# Side-chain replacements in a minibinder against an Mth938-like protein

The target is an Mth938-like domain-containing protein from Actinomycetota.

Target sequence: MARLGDYRFGRLTVDGTEHTRDLIVLPDRVVSDWWRREGHSLALEDLEEVLDALPERLILGVGAHGRLRPDPAVIAALERRGVTIECLPTDAAVRRYGELDERRTAAALHLTC

Starting binder sequence: NRFEELYEETKRDGKSKEDIDFARGLIELNEGGFNPEKYKEVAELAAKVDPDIGETILDVSEQAESMSPEKRRRFLAYRLEDIHDYFASKVRNQ

Computed backbone of the complex, before any changes:
């Protein structure tokens, strides 16, 4: 399972490897180079690849200043699947993930603002 | 605009030459189109303020090279706002 390490502006260590692009951490894999069509919006299409693999909780790291916002369609889709979403500044999101069970938690992380 | 406001703020508040130079560099990136050489130049200024900002600007430039013009313009606008906000927070806490 991937483990989140040190976070700094624009970069995060996951299981000993430094990442400089936005990413999604799932219980059994990491989706690197995660791209969103709108830079400060999270649309349903941005999660399409992972939506059916999400565990019961998704931590959304919304950037250092909280600019990333999930669309209403994302909220609705997560509700239908019984997935609880928490939106936090990314440094807090990394800490929050470390407090939770990795087998039951995913993190989608915007590494800059 | 916020980039010009930050530049004037760094000058008014007597921040370091490095801070002022980088703030001006951000204006230039925000006003121009994508120019990899300009991004490299401003990344060097940024590194004197905060190495993480310098590396991020280089990462952003590298990512932008492979994008269509419309995607690149949107991507760069968002990333420059992110860099501005991080830098602004940093200098305001000095």
């Amino acid at each position: 399972m991937a483990r989140l390490g040190d976070y700094r502006f624009g970069r995060l260590t996951v299981d000993g490897t430094e990442h400089t692009r936005d990413l999604i951490v799932l219980p059994d894999r990491v989706v690197s180079d995660w791209w969103r069509r709108e830079g400060h919006s999270l649309a349903l299409e941005d999660l399409e690849e992972v939506l059916d693999a999400l565990p019961e909780r998704l931590i959304l790291g919304v950037g250092a200043h909280g600019r990333l916002r999930p669309d209403p369609a994302v909220i609705a889709a997560l509700e239908r699947r019984g997935v609880t979403i928490e939106c936090l500044p990314t440094d807090a999101a990394v800490r929050r993930y470390g407090e939770l069970d990795e087998r039951r938690t995913a993190a989608a992380l915007h590494l800059t603002c | 605009n916020r980039f010009e406001e930050l530049y004037e703020e760094t000058k008014r508040d007597g921040k370091s030459k490095e801070d002022i130079d980088f703030a001006r560099g951000l204006i230039e990136l925000n006003e121009g189109g994508f120019n990899p050489e300009k991004y490299k130049e401003v990344a060097e200024l940024a590194a004197k303020v905060d190495p993480d900002i310098g590396e991020t600007i280089l990462d952003v430039s590298e990512q932008a090279e492979s994008m269509s013009p419309e995607k690149r313009r949107r991507f760069l606008a968002y990333r420059l706002e992110d860099i501005h906000d991080y830098f602004a927070s940093k200098v305001r806490n000095q």

All structures and binding effects described here are predicted, and none has been measured.

## 1. T56Y, D59W and R79H

What happens when the starting binder, our first working design, receives T56Y, D59W and R79H?

Result: The mutant comes out behind in the prediction. Originally, T56 rests against target F9, while D59 and R79 form salt bridges with target R11 and D22, respectively. The mutant cannot be placed reliably, so its contacts are unknown. Bulky rings may crowd the interface, and lost charge pairs may also matter.

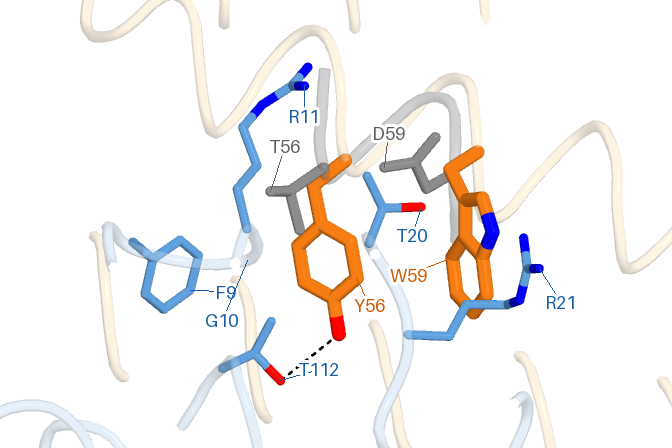
T56Y and D59W near target F9, R11 and T20, with old side chains in gray, new ones in orange and target residues in blue. In every panel, a dashed line is a polar contact in that particular model; some don't hold up in repeat predictions, and the text doesn't count them.

## 2. K71M, E81V and I83V

How does the binder respond to K71M, E81V and I83V, all in helix 5?

Result: This is a predicted loss, so the start remains the working design. There, K71 lies against target W35, E81 pairs with target R67, and I83 touches target F9. No dependable arrangement emerges for the mutant. Removing charges or shortening the side chain beside F9 could each contribute.

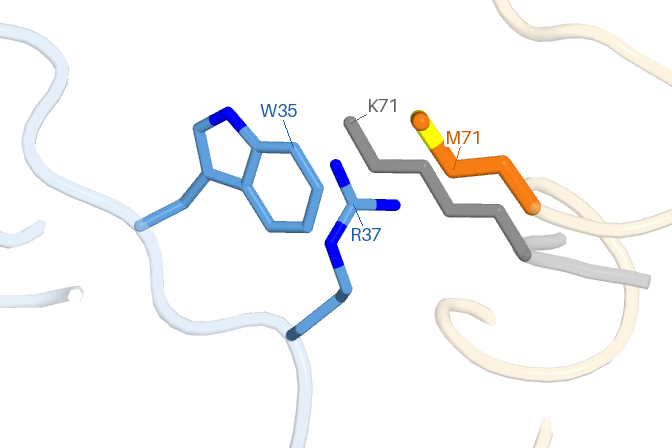
K71M beside target W35 and R37.

## 3. E55R and D59N

What if E55R and D59N replace two acids on helix 4?

Result: The predicted gain is large, and this mutant becomes the working design. Both acids had formed salt bridges with target R11. Now R55 sits near that arginine despite their shared charge, and N59 keeps the contact with target T20. These contacts do not explain the gain, and neither replacement can be credited alone. A salt bridge in a model need not mark the best residue for its position.

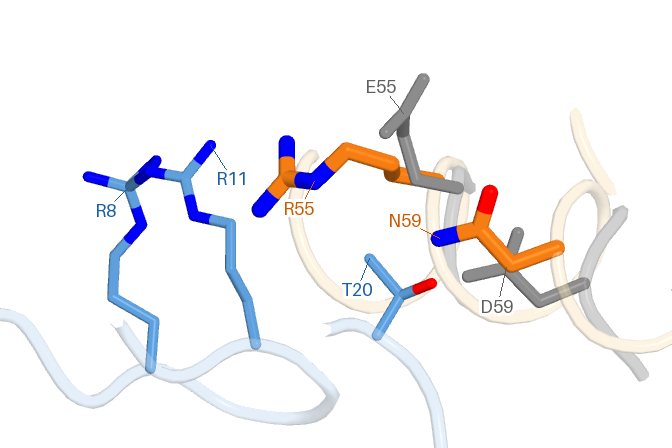
E55R and D59N with target R8, R11 and T20.

## 4. D52V and R74W

Where do the hydrophobic replacements D52V and R74W leave the binder?

Result: It falls far behind in the prediction, and both are dropped. In the working design, D52 lies against target R8 in a salt bridge, whereas R74 only grazes target W35. The mutant's position is uncertain. Valine cannot pair with arginine's charge, a plausible cause, though the large tryptophan may also interfere.

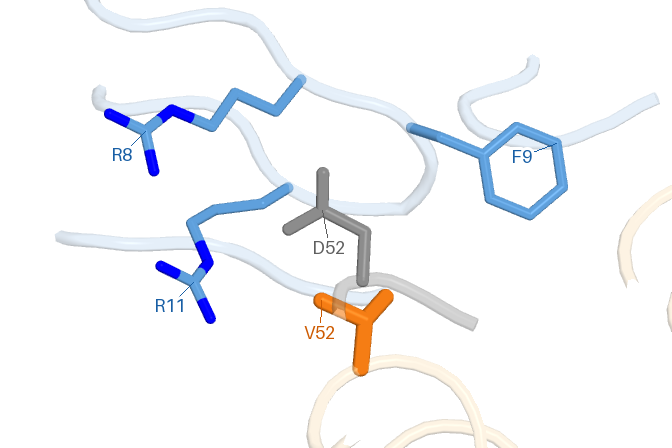
D52V near target R8, F9 and R11.

## 5. D52N and D82L

Suppose two aspartates change through D52N and D82L: what follows?

Result: The mutant is expected to be a much weaker binder. Beforehand, D52 pairs with target R8 and D82 hydrogen-bonds to target T112; afterward, no trustworthy complex is obtained. Asparagine keeps aspartate's approximate shape without its charge, and leucine's side chain cannot hydrogen-bond, so either site could account for the loss.

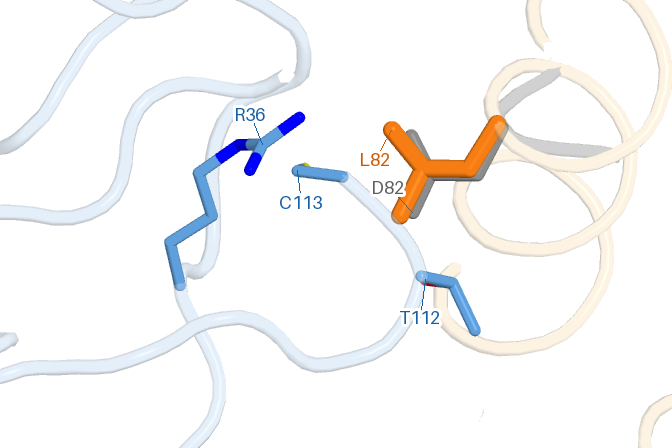
D82L near target R36, T112 and C113, with the mutant laid onto the earlier design's pose.

## 6. R55A, N59E and R79N

Which way do R55A, N59E and R79N move the prediction?

Result: They bring a large predicted loss. A55 only brushes target R11, and N79 gives up the salt bridge to target D22 with no lasting contact in return. Yet E59 adds a hydrogen bond to target T20 and a salt bridge to target R21, while binder D82 gains a hydrogen bond to the backbone of target C113. New polar contacts evidently do not guarantee a predicted gain.

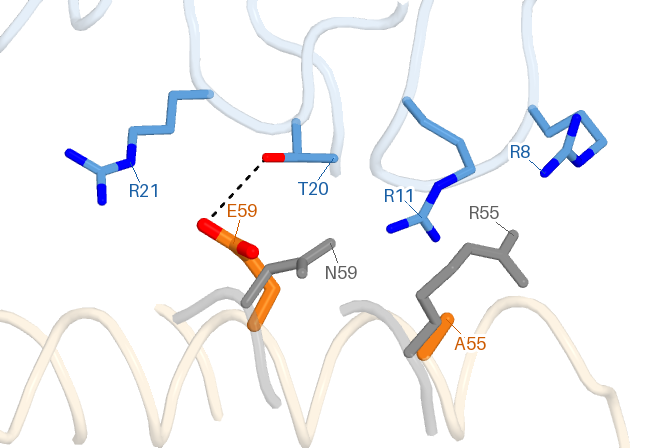
N59E and R55A among target R8, R11, T20 and R21.

## 7. N35S, N59D and I83M

What would you expect from N35S, N59D and I83M?

Result: The mutant comes out far behind in the prediction. Binder position 35, in a loop, has no stable target contact either way. D59 hydrogen-bonds to target T20 and pairs with target R21, while M83 loses isoleucine's contact with target F9. That lost packing may be costly. An acid at 59 also accompanies a loss again, though never as the sole replacement.

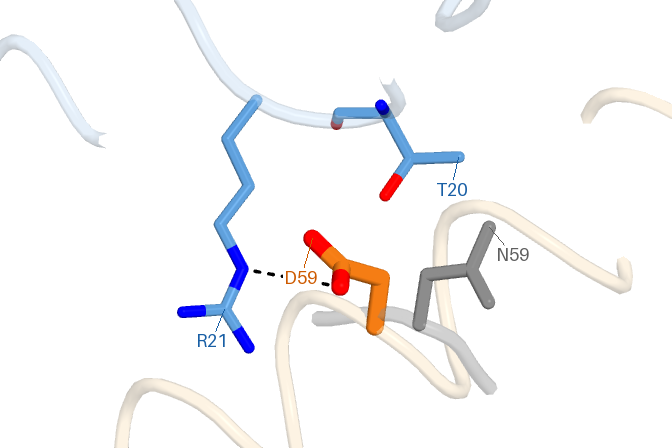
N59D next to target T20 and R21.

## 8. I53V and R79M

How do I53V and R79M compare with the working design?

Result: They come out about level in the prediction and are not carried forward. V53 touches target F9 as isoleucine did. M79 trades the salt bridge with target D22 for packing against target T112, and binder D82 gains a hydrogen bond to the backbone of target C113. The D22 pairing therefore appears replaceable.

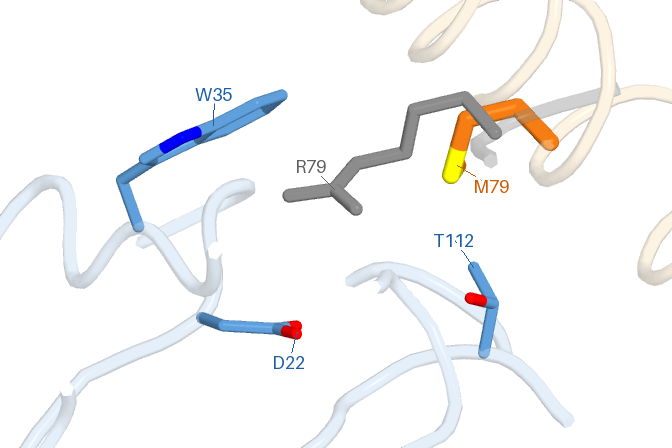
R79M with target D22, W35 and T112.

## 9. T56S and D85P

What comes of combining T56S in helix 4 with D85P in helix 5?

Result: A much weaker binder is expected. In the working design, T56 rests on target F9 and hydrogen-bonds to its backbone, while D85 pairs with target R67. The mutant has no well-defined placement. Serine lacks threonine's methyl group, and proline both removes a charge and tends to disrupt helices, so either could be responsible.

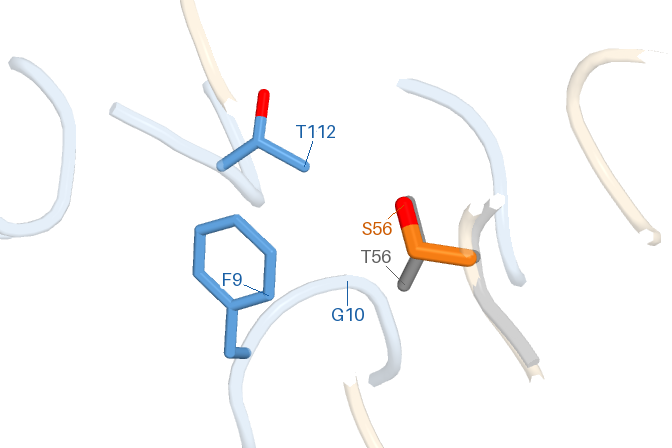
T56S near target F9, G10 and T112.

## 10. I53L and Q63R

What is the effect of I53L and Q63R, both in helix 4?

Result: The prediction is essentially unchanged, and the working design stays. L53 preserves the contact with target F9. R63 lies against target R21 as glutamine did, now bringing like charges together, but also forms a salt bridge with target D33. The attraction and repulsion may roughly cancel.

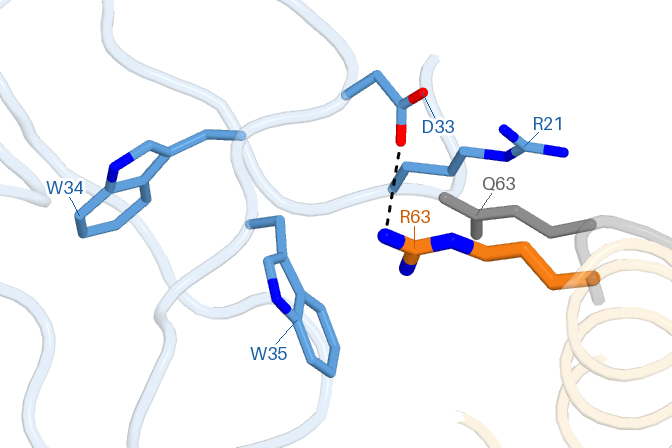
Q63R with target R21, D33 and W35.

## 11. T56V, Q63E and R79K

How does a mutant carrying T56V, Q63E and R79K fare?

Result: It comes out ahead in the prediction and becomes the working design. V56 still rests on target F9 but loses threonine's hydrogen bond to that residue's backbone. Binder R55 now supplies such a bond and also lies against target R11. E63 adds a salt bridge to its contact with target R21, and K79 exchanges the pairing with target D22 for a hydrogen bond to target T112. Better charge matching at 63 and a nonpolar neighbor for F9 are plausible reasons, but the replacements' effects cannot be separated.

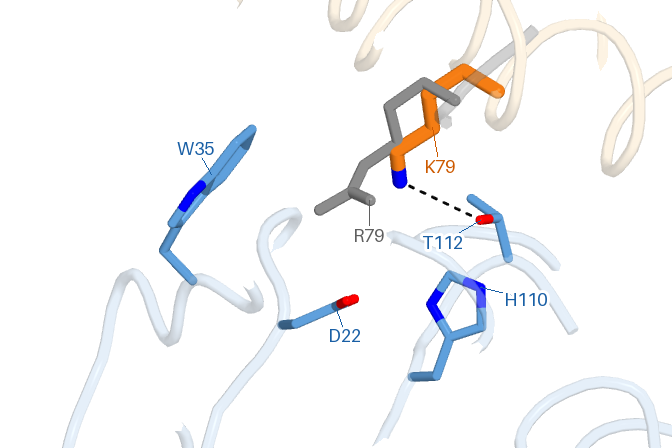
R79K among target D22, H110 and T112.

## 12. D52K, K79T and D82S

What do D52K, K79T and D82S do to this working design?

Result: The predicted loss is large. Before replacement, D52 pairs with target R8, K79 hydrogen-bonds to target T112, and D82 hydrogen-bonds to target H40, H110 and T112. How the mutant would sit is unresolved. Lysine at 52 may repel R8, and the shorter threonine and serine may not reach their partners.

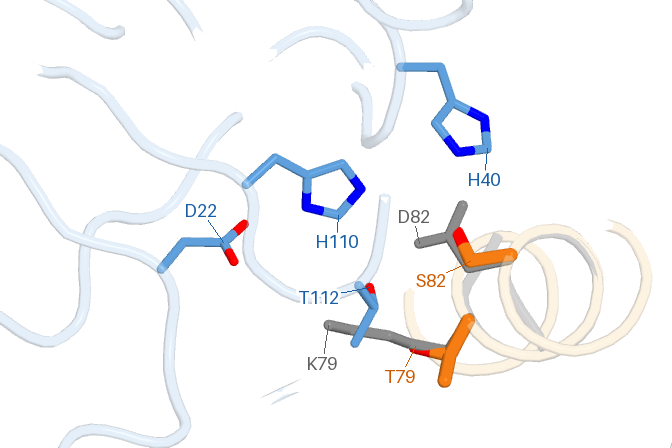
D82S and K79T near target H40, H110 and T112, with the mutant overlaid on the earlier design's pose.

## 13. I53M and Y86I

And if the replacements are I53M and Y86I?

Result: The prediction puts this mutant far behind. I53 has no persistent target contact in the current working design, whereas Y86 leans on target F9. With no reliable model of the new complex, we can only infer that isoleucine poorly replaces the aromatic ring, or that methionine disturbs nearby packing.

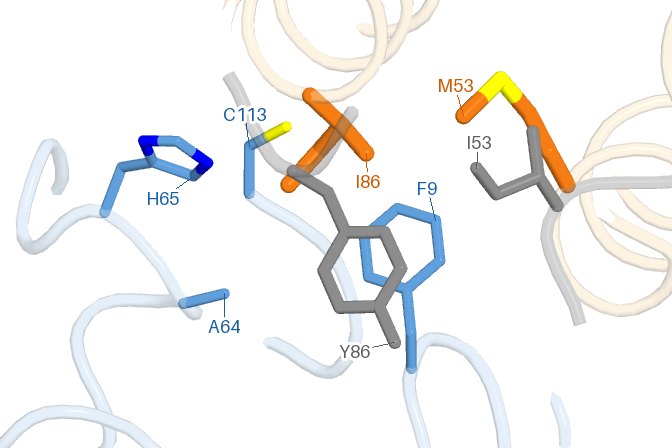
Y86I and I53M with target F9, H65 and C113.

## 14. K79L and D85L

How does helix 5 take to the leucines of K79L and D85L?

Result: The binder is expected to be much weaker. L79 loses the hydrogen bond to target T112 and scarcely reaches it. L85 touches target R67 and C113 but cannot keep the salt bridge to R67. Elsewhere, binder Y78 gains contacts with target W35, R36 and H110, while binder K71 leaves W35. Since nonpolar methionine was tolerated at 79, the lost charge at 85 is the likelier cause, though it is not tested alone.

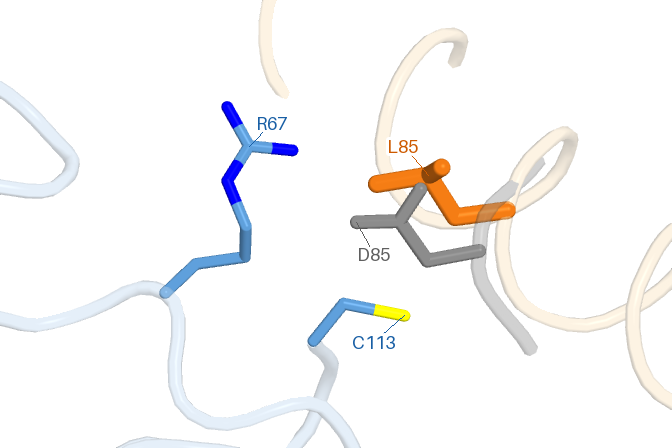
D85L beside target R67 and C113.

## 15. R55H and D82M

Where does the pair R55H and D82M land?

Result: It lands behind the working design in the prediction. H55 loses arginine's contacts with target R11 and the backbone of target F9. M82 nestles against target R67 and T112, without aspartate's hydrogen bonds to target H40, H110 and T112. Binder Y78 also loses touch with H40. A new salt bridge from binder E81 to R67 apparently does not make up the difference.

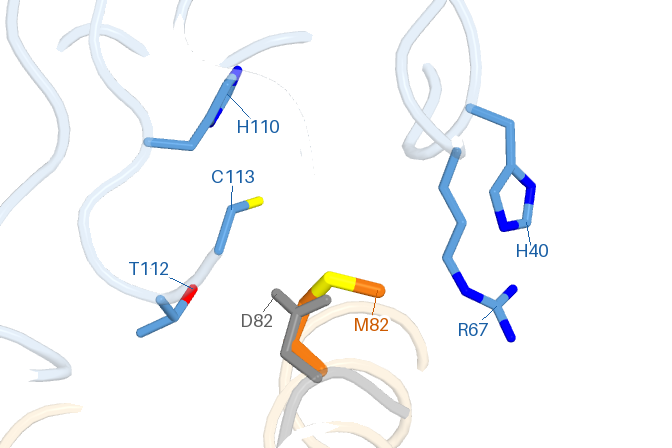
D82M among target H40, R67, H110 and T112.

## 16. I53W and K71I

What should we expect of I53W together with K71I?

Result: They give a large predicted loss. In the working design, I53 makes no regular target contact and K71 lies against target W35. The mutant's binding geometry is uncertain. Tryptophan may be too large for a position that tolerated valine and leucine, or branched isoleucine may fit W35 less well than flexible lysine.

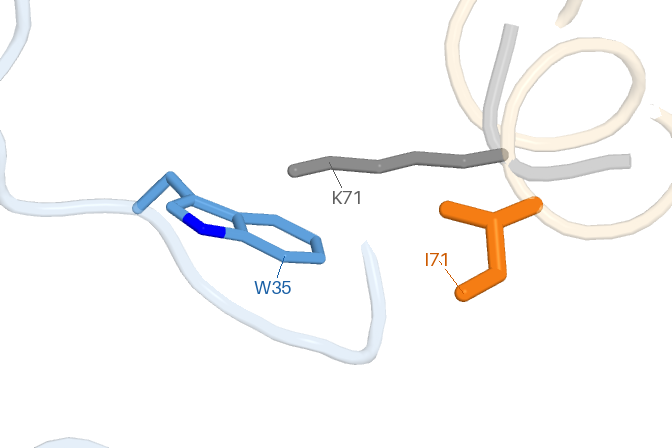
K71I next to target W35.

## 17. Y78W, I83L and Y86I

What happens when Y78W, I83L and Y86I reshape one face of helix 5?

Result: The mutant trails far behind in the prediction. Beforehand, Y78 sits against target G39 and H40, while I83 and Y86 meet target F9. No convincing placement is obtained afterward. This surface may need particular shapes as well as hydrophobicity. Y86I appears in another large loss, but again alongside other replacements.

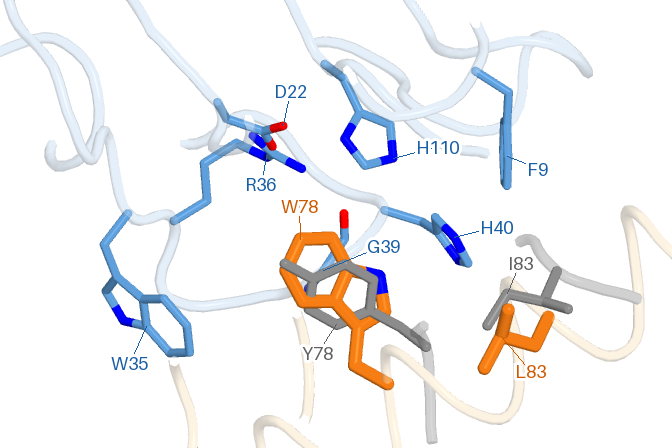
Y78W and I83L near target F9, G39 and H40.

## 18. V56R and D85Y

How does the prediction respond to V56R and D85Y?

Result: A much weaker binder is expected, and the working design stands. Its V56 contacts target F9, and its D85 pairs with target R67. The mutant cannot be positioned with any certainty. A long, charged arginine may not fit beside F9, and tyrosine lacks the negative charge that complements R67.

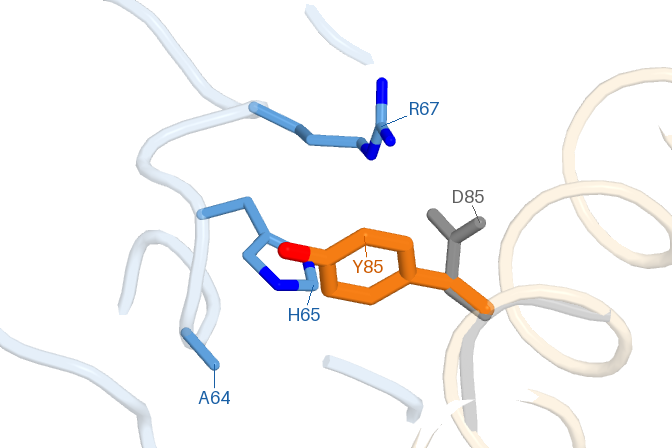
D85Y near target A64, H65 and R67, with the mutant superimposed on the earlier design's pose.

## What the predictions favor

The best design in the series is mutant 11, which carries E55R, T56V, D59N, Q63E and R79K. It comes out far ahead of the start in the prediction, and its interface is modelled with confidence.

Final binder sequence: NRFEELYEETKRDGKSKEDIDFARGLIELNEGGFNPEKYKEVAELAAKVDPDIGRVILNVSEEAESMSPEKRRRFLAYKLEDIHDYFASKVRNQ

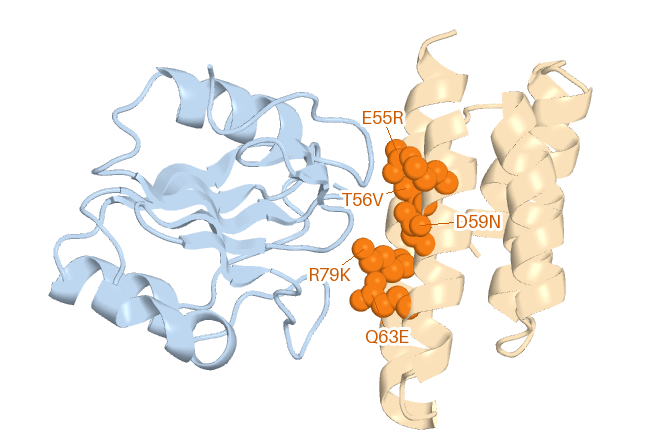
The whole final complex, with the target in pale blue, the binder in pale orange and side chains that differ from the start as orange spheres.

Binder helices 4 and 5 carry most of the interface. Around target F9, the predictions favor compact, branched side chains at binder positions 56 and 83 and an aromatic ring at 86. Binder M67, K71 and F75 cover target W35, while binder Y78 fits against target G39 and H40.

They also favor acids at binder positions 52, 63 and 85, facing target R8, R21 and R67, respectively, and aspartate at 82 to hydrogen-bond with target H40, H110 and T112. Acids are not preferred everywhere: at binder positions 55 and 59, arginine and neutral asparagine together do far better. Position 79 appears to accept long, flexible side chains, with lysine reaching target T112 in the best design.

Because every mutant combines replacements, these preferences remain inferences. Within that limit, the predictions argue against removing the acids at binder positions 52, 82 and 85, restoring one at 59, placing very bulky residues at 53 or 56, introducing proline into helix 5, or reshaping I83 and Y86 where they meet target F9.